# Nanobody designs against a Bacteroidota ATP-binding protein

Target, an ATP-binding protein from Bacteroidota: MNYSYKIPCRKEKLRDIRGFVKEVLNKHSISEIDVSTLVLAIDEVCANLIIHGHGCNPKDSIELEIKVAGDLRVEFNIIDSVDMFDISAYKEPKIEDVVRKQRKGGIGLILVKRIMDDIQIIKESKKNICRLTKKVELR

Starting nanobody, numbered sequentially like the target: QVQLQESGGGLVQAGGSLRLSCAASGSTSNIIAMGWYRQAPGKQRELVAVILNRYTIYADSVKGRFTISRDNAKNTVYLQMDSLRPEDTAVYYCNAYEDYSLRDSYWGQGTQVTVSS

Structure prediction before any mutation:
Amino acid sequence: MNYSYKIPCRKEKLRDIRGFVKEVLNKHSISEIDVSTLVLAIDEVCANLIIHGHGCNPKDSIELEIKVAGDLRVEFNIIDSVDMFDISAYKEPKIEDVVRKQRKGGIGLILVKRIMDDIQIIKESKKNICRLTKKVELR
Amino acid sequence: QVQLQESGGGLVQAGGSLRLSCAASGSTSNIIAMGWYRQAPGKQRELVAVILNRYTIYADSVKGRFTISRDNAKNTVYLQMDSLRPEDTAVYYCNAYEDYSLRDSYWGQGTQVTVSS
């Protein structure tokens, strides 16, 4: 099943993304641990795109697609028209350096990389897609 | 709101062990991740460890010596500190992340760990 939700690049709209992810995953009876873990991961990626990629410009938007496969594989596609931060190429810095330097995307993006089974950046002619995949457990 | 209470700090000789605990109380249903930070005199606060479900992050300086764990039923996070060194001397702070967001967190008041040579 495929689900889609598009929002303007405003910080307050992150709660709408969290609600959308929760609603979709709960509809498929995904475990509470996987729901909370995935909501956090998707929130962190979207927040980085809105804040650092789009500068919170409400004329810009991002779209989130969720695909739930019959083999319990959930695929998230985060779509926008701006060059994305490449999470798949993100080097895990020393944790002390991340905190000490107050880098954007600090602990959250490290957790996203450890949570997700796969992360891909797909560049198309006029849009970029961050694809995140995880195999989940049922409630 | 959420209140965090650390315990287990103290004075220990180098090579020794301590176990820190941090209990969360109040409106705890939305706490998704918990962690430990430390601040030595004259230095900035630095991450020690974070736990989210089974996923953990450790500072390189403590890997293999410290273990973070969590009892979700008690909303309590633990830090087992083994093979302690004088440079581990610091105030250790517990923190907790709420509402599926790592941008907002609660902090405890800290517990002193002193490692004598």

All structures were computed, and every statement about binding rests on a predicted score, not a measurement.

## Arginine 103 to tyrosine

The binder's Arg103, in CDR3, formed a salt bridge with target Asp43 and lay near the like-charged target Arg18. Predicted binding was weaker than for the starting design. The binder shifted, and Tyr103 rested against target Lys11, Ala47 and Ile51, which apparently did not repay the lost charge pair.

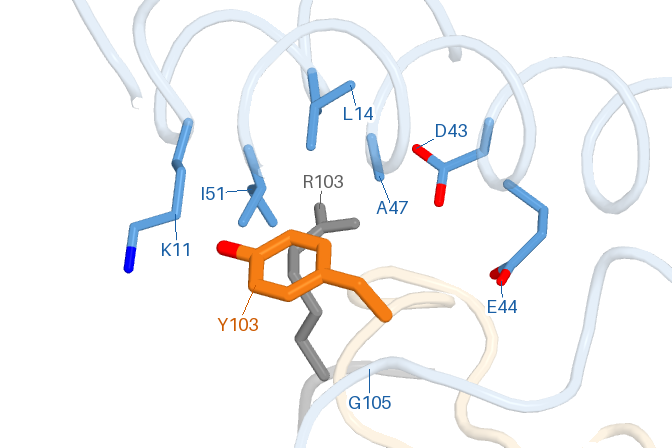
Arginine 103 to tyrosine near target Asp43, Ala47 and Ile51, with the old side chain gray, the new one orange and target residues blue. Only one of the repeated predictions is pictured each time, with dashes for its possible hydrogen bonds; the discussion ignores those that don't recur across predictions.

## Leucine 52 to histidine

Leu52, in CDR2, packed against target Leu40 and Leu111. Predicted binding was essentially unchanged, and the starting design was kept. His52 retained Leu40 and hydrogen-bonded to target Thr37, perhaps offsetting the loss of Leu111.

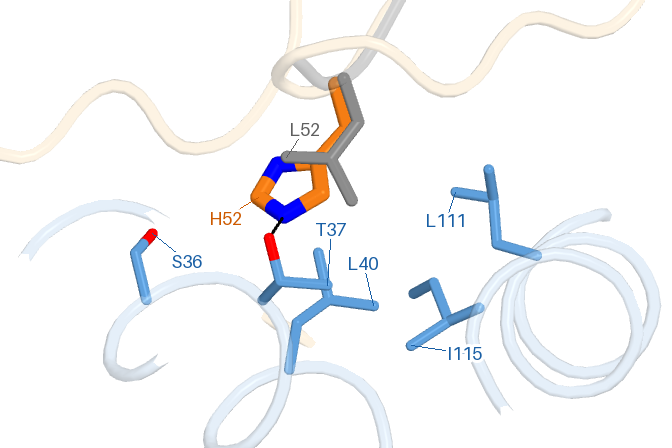
Leucine 52 to histidine near target Thr37, Leu40 and Leu111.

## Arginine 54 to lysine, tyrosine 55 to leucine, alanine 59 to glycine, serine 101 to tyrosine

In CDR2, Tyr55 lay against target Thr37, Arg114 and Ile115 and hydrogen-bonded to target Lys134, a like-charged neighbor of the binder's Arg54. Ala59 touched target Glu96, and Ser101 grazed target Asp43. The combination was predicted to weaken binding greatly. No reliable complex emerged, so no individual edit could be blamed.

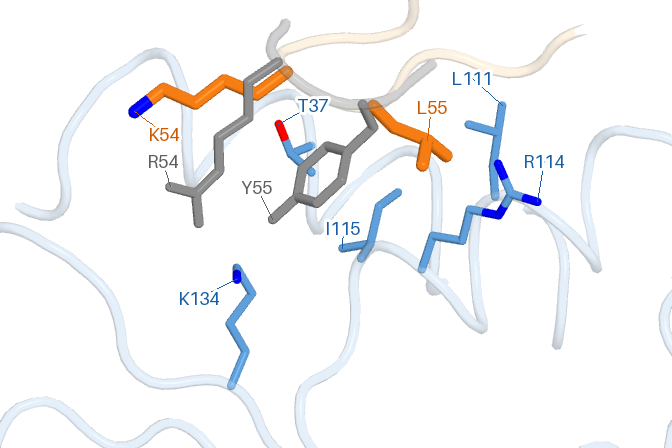
Tyrosine 55 to leucine and arginine 54 to lysine, overlaid on the earlier pose near target Arg114 and Lys134.

## Tyrosine 55 to histidine

This edit changed only Tyr55, with its packing and its hydrogen bond to target Lys134. It was expected to hurt binding. His55 made no lasting target contact, suggesting that the smaller ring could not span the site.

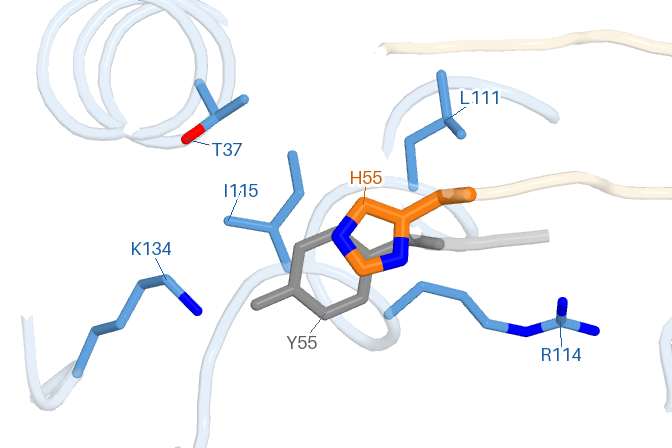
Tyrosine 55 to histidine near target Thr37, Ile115 and Lys134.

## Alanine 59 to tyrosine

Ala59 sat against target Glu96. By the score, the design was level with the start, which was retained. Tyr59 found no stable partner, so its extra bulk seemed to add little.

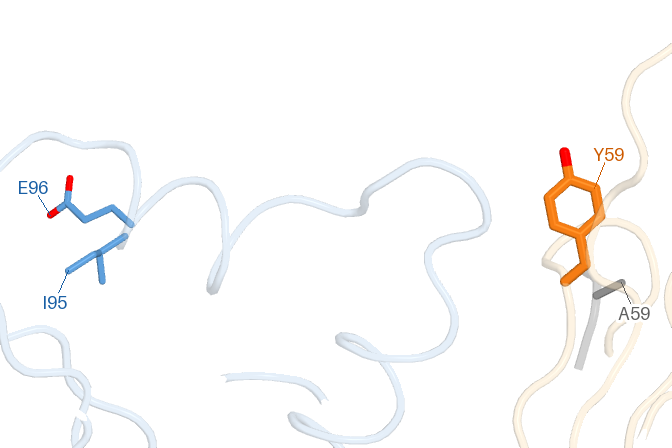
Alanine 59 to tyrosine near target Ile95 and Glu96.

## Isoleucine 32 to leucine, asparagine 53 to histidine, aspartate 99 to methionine, tyrosine 100 to glycine

Ile32, in CDR1, contacted target Leu40, while Asn53 touched target Ile33 and hydrogen-bonded to target Thr37. In CDR3, Asp99 had no steady partner, and Tyr100 covered target Lys22, Ser36 and Val39. Predicted binding stayed about the same, and the edits were dropped. In a shifted pose, Leu32 kept target Leu40, His53 bonded to target Ser36, and Met99 and Gly100 only brushed the surface. Arg103 lost its salt bridge, so gains and losses may have canceled.

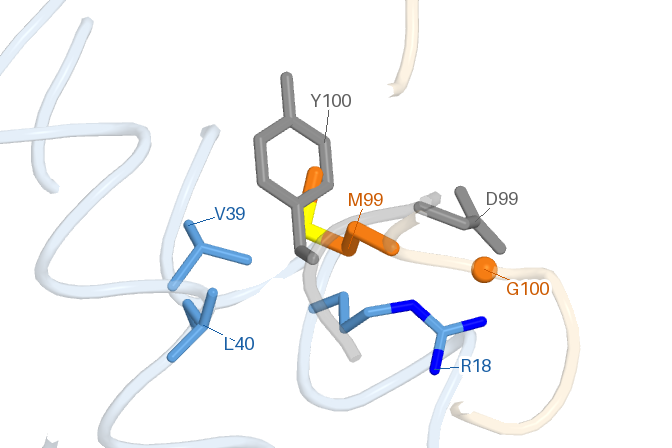
Tyrosine 100 to glycine and aspartate 99 to methionine near target Arg18 and Val39, with the old binder overlaid on the new pose.

## Asparagine 53 to leucine, tyrosine 55 to asparagine, threonine 56 to glutamine, isoleucine 57 to tryptophan

Alongside Asn53 and Tyr55, both touching target Thr37, Thr56 made a backbone hydrogen bond to target Arg114. Ile57 nestled among target Ile95, Ile110 and Leu111. This design was far inferior by the score and could not be placed confidently. Losing Tyr55 or crowding position 57 could have contributed.

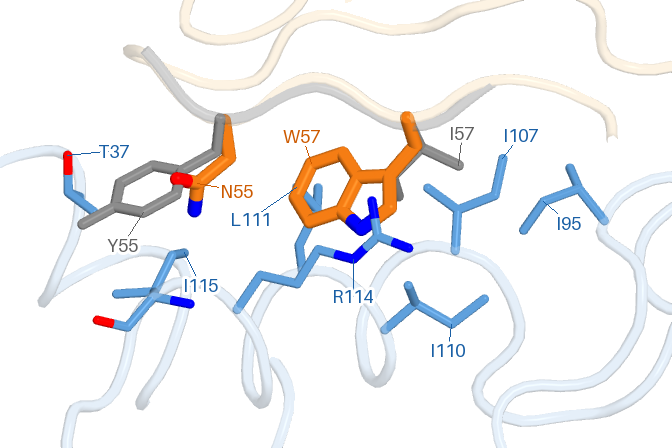
Isoleucine 57 to tryptophan and tyrosine 55 to asparagine, overlaid on the earlier pose near target Ile110, Leu111 and Arg114.

## Asparagine 53 to histidine, isoleucine 57 to valine

Asn53 bonded to target Thr37, and Ile57 occupied the hydrophobic patch around target Leu111. Predicted binding was stronger, making this the best design so far. His53 kept target Ile33 and bonded to target Ser36, while Val57 preserved isoleucine's contacts. Framework Lys63 gained a salt bridge with target Glu92. The binder may have seated better, though neither edit was tested alone.

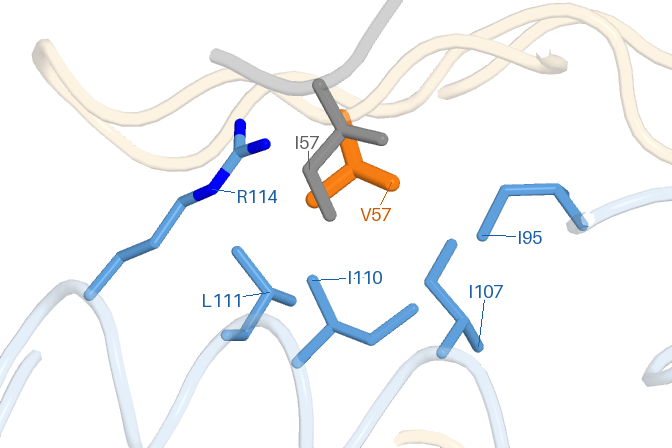
Isoleucine 57 to valine near target Ile95, Ile110 and Leu111.

## Tyrosine 55 to serine, threonine 56 to tryptophan, alanine 59 to isoleucine, serine 101 to glycine

Tyr55 and Thr56 held target Arg114, Ala59 met target Ile95 and Glu96, and Ser101 skimmed target Arg18 and Asp43. Against the best design so far, predicted binding was much weaker. With no dependable pose, the cause remained uncertain, although Tyr55 had again been removed.

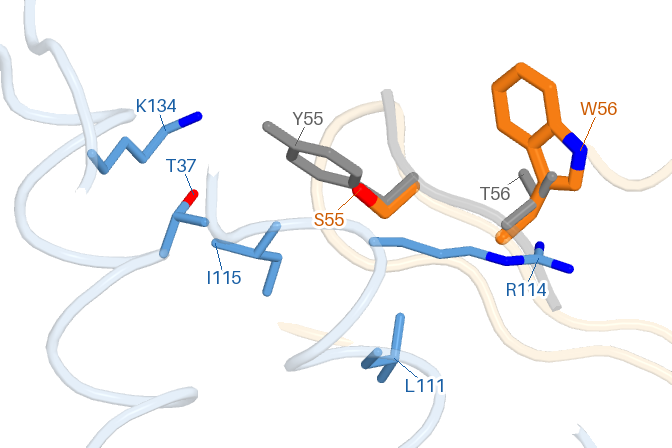
Tyrosine 55 to serine and threonine 56 to tryptophan, overlaid on the earlier pose near target Arg114 and Ile115.

## Leucine 52 to phenylalanine

Leu52 now packed only against target Leu40. The edit was predicted to weaken binding. Phe52 also reached target Thr37 and Ile115, but Ile32 lost target Ser36 and the Lys63 salt bridge disappeared. The ring may have unsettled its surroundings in this background.

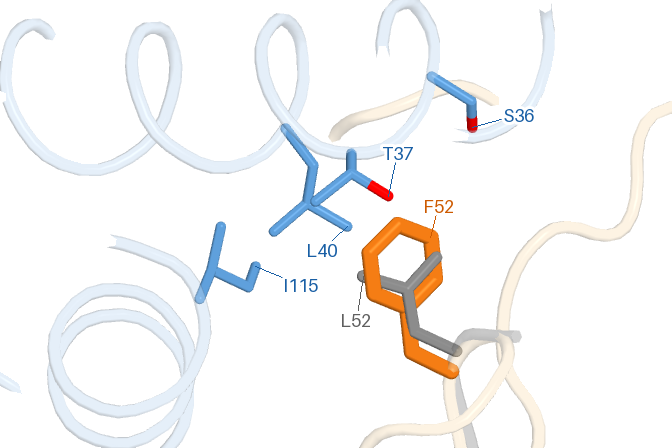
Leucine 52 to phenylalanine near target Thr37, Leu40 and Ile115.

## Alanine 33 to valine, leucine 52 to phenylalanine

Ala33, in CDR1, had no steady contact, while Leu52 touched target Leu40. The pair was inferior by the score to the best design so far. Val33 just reached Leu40, Phe52 packed as before, and Ile32 again lost target Ser36. Valine apparently could not compensate.

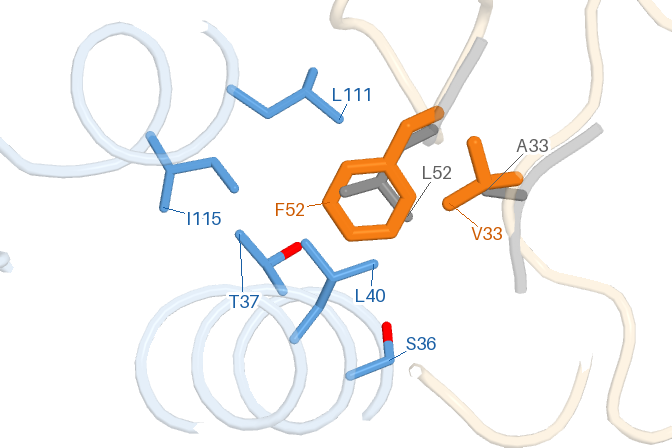
Leucine 52 to phenylalanine and alanine 33 to valine near target Ser36 and Leu40.

## Tyrosine 55 to leucine, aspartate 99 to tyrosine

Tyr55 bonded to target Lys134, and Asp99 by now made a salt bridge and a backbone hydrogen bond with target Arg18. Together, the edits were expected to hurt. Leu55 kept only target Arg114 and Ile115, and Tyr99 had no stable partner. Lost polar contacts at either position could have been responsible.

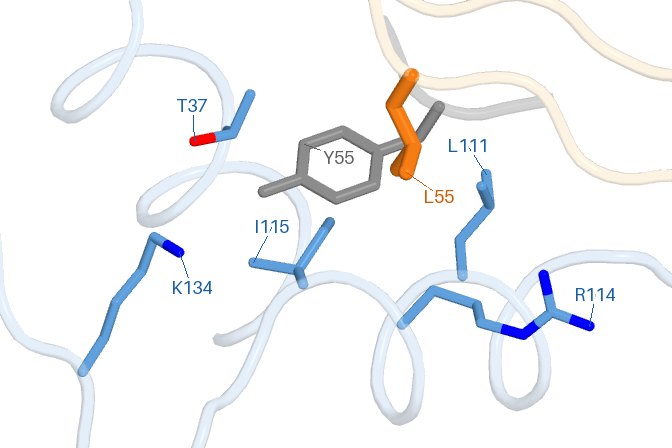
Tyrosine 55 to leucine near target Arg114, Ile115 and Lys134.

## Tyrosine 55 to histidine

Tyr55, still spanning target Thr37, Arg114, Ile115 and Lys134, was replaced in the best design so far. Predicted binding was weaker here too. His55 retained only target Ile115, again suggesting insufficient reach.

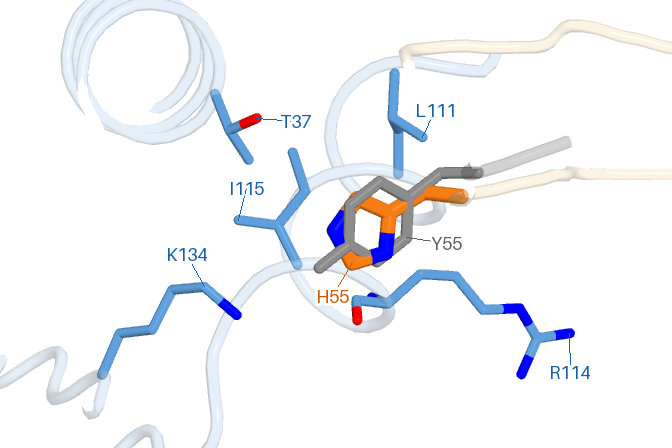
Tyrosine 55 to histidine near target Arg114, Ile115 and Lys134.

## Tyrosine 55 to phenylalanine, arginine 103 to leucine

Tyr55 bonded to target Lys134, while Arg103 paired with target Asp43 and touched target Ala47. The edits were predicted to weaken binding sharply, and no trustworthy pose was found. Removing both the hydroxyl and the charge may have loosened both loops.

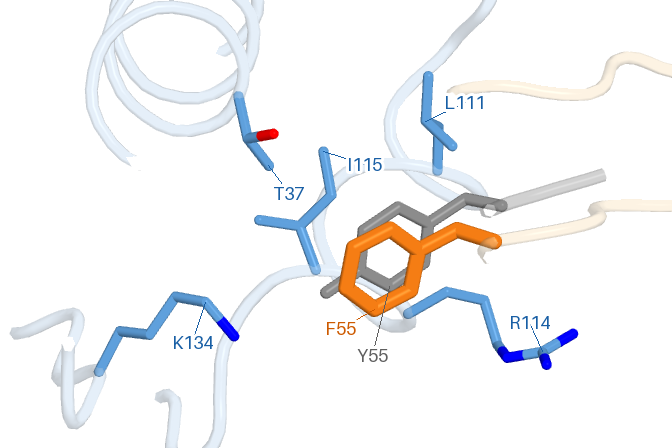
Tyrosine 55 to phenylalanine near target Arg114 and Lys134.

## Tyrosine 55 to tryptophan, aspartate 99 to glutamine

Tyr55 and Asp99 engaged target Lys134 and Arg18, respectively. The score placed this design far below the best design so far. Trp55 kept tyrosine's packing but bonded to the backbone of target Arg114 instead of Lys134, and Gln99 made no lasting contact. Aromatic bulk was seemingly insufficient, although the two effects could not be separated.

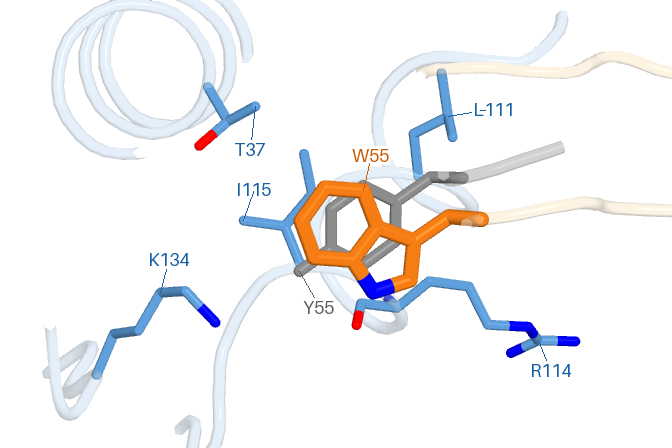
Tyrosine 55 to tryptophan near target Arg114, Ile115 and Lys134.

## Valine 50 to threonine, leucine 102 to proline

Val50, in CDR2, lightly touched target Ile107, and Leu102, in CDR3, lay against target Leu40. These edits were expected to hurt considerably. Thr50 grazed target Leu111, and Pro102 met target Arg18, Leu40 and Asp43. The binder moved, and Leu47 and Ala59 lost target Ile95, possibly because proline constrained the loop.

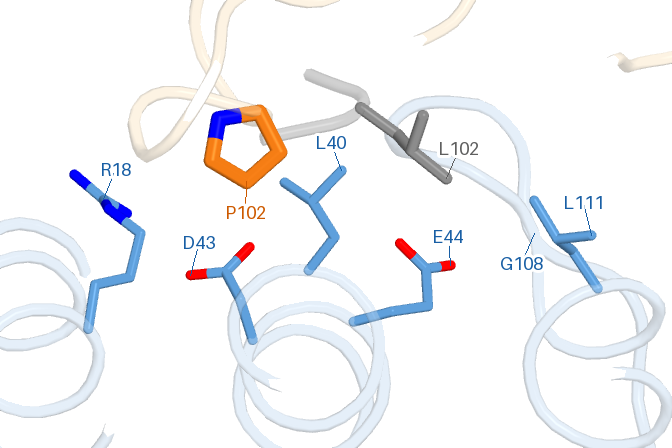
Leucine 102 to proline near target Arg18, Leu40 and Asp43.

## Isoleucine 32 to glycine

Ile32 packed against target Ser36 and Leu40. The edit was predicted to strengthen binding, and this became the best design so far. Gly32 had no steady contact, while Ser101 gained target Arg18 and Tyr100 lost target Lys22. These contacts did not explain the gain, though relief of crowding was possible.

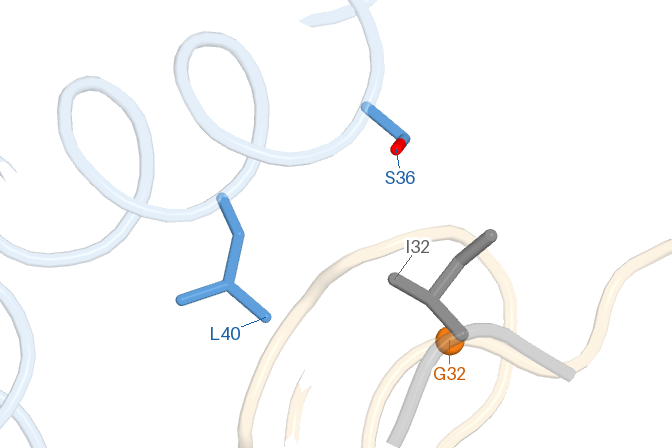
Isoleucine 32 to glycine near target Ser36 and Leu40.

## Alanine 33 to valine, leucine 52 to phenylalanine, aspartate 99 to glutamate, tyrosine 100 to glycine

Ala33 grazed target Leu40, and Leu52 packed against it. Asp99 paired with target Arg18, and Tyr100 touched target Ser36. The design was superior by the score, and all four edits were kept. Phe52 contacted target Thr37, Leu40 and Ile115, Glu99 bonded to target Ser36, and Val33 and Gly100 made only glancing contacts. The edits at 33 and 52 had been unfavorable earlier, so the glycines at 32 and 100 may have made room, but this was not isolated.

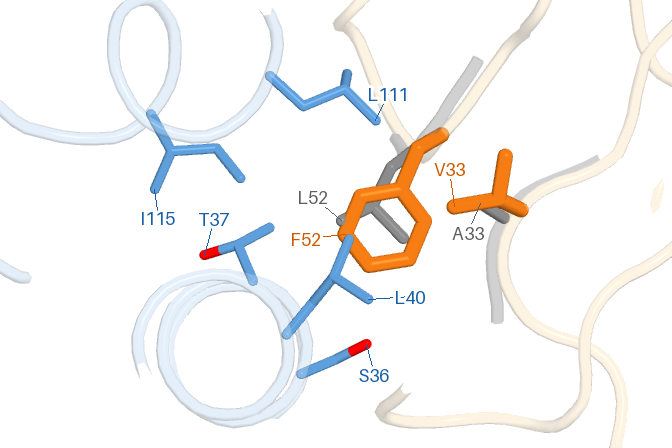
Leucine 52 to phenylalanine and alanine 33 to valine near target Thr37, Leu40 and Ile115.

## Final design and target preferences

The last design was the best overall, with a confidently modelled interface and much stronger predicted binding than the start. It carried Gly32, Val33, Phe52, His53, Val57, Glu99 and Gly100.

Final sequence: QVQLQESGGGLVQAGGSLRLSCAASGSTSNIGVMGWYRQAPGKQRELVAVIFHRYTVYADSVKGRFTISRDNAKNTVYLQMDSLRPEDTAVYYCNAYEEGSLRDSYWGQGTQVTVSS

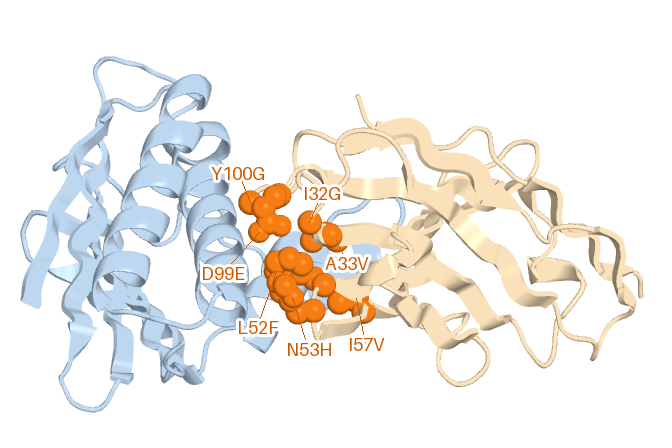
The final complex, with the target pale blue, the binder pale orange and side chains differing from the start as orange spheres.

The predictions favored a binder that covered the target's hydrophobic helical surface and secured the edges with polar contacts. Tyr55 appeared central, combining a ring against target Arg114 and Ile115 with a hydroxyl reaching target Lys134. Every design replacing it had weaker predicted binding. Arg103 supplied a positive charge for target Asp43, and Thr56 a backbone bond to target Arg114.

Among the binder's nonpolar residues, Leu47 met target Ile107, Val57 met target Ile110 and Leu111, and Phe52 and Leu102 shared target Leu40. The polar His53 and Glu99 bonded to target Ser36. Glycine was preferred to isoleucine at 32, and phenylalanine at 52 was favored only alongside other edits. The predictions argued against replacing Tyr55, removing the charge at 103, or combining threonine at 50 with proline at 102.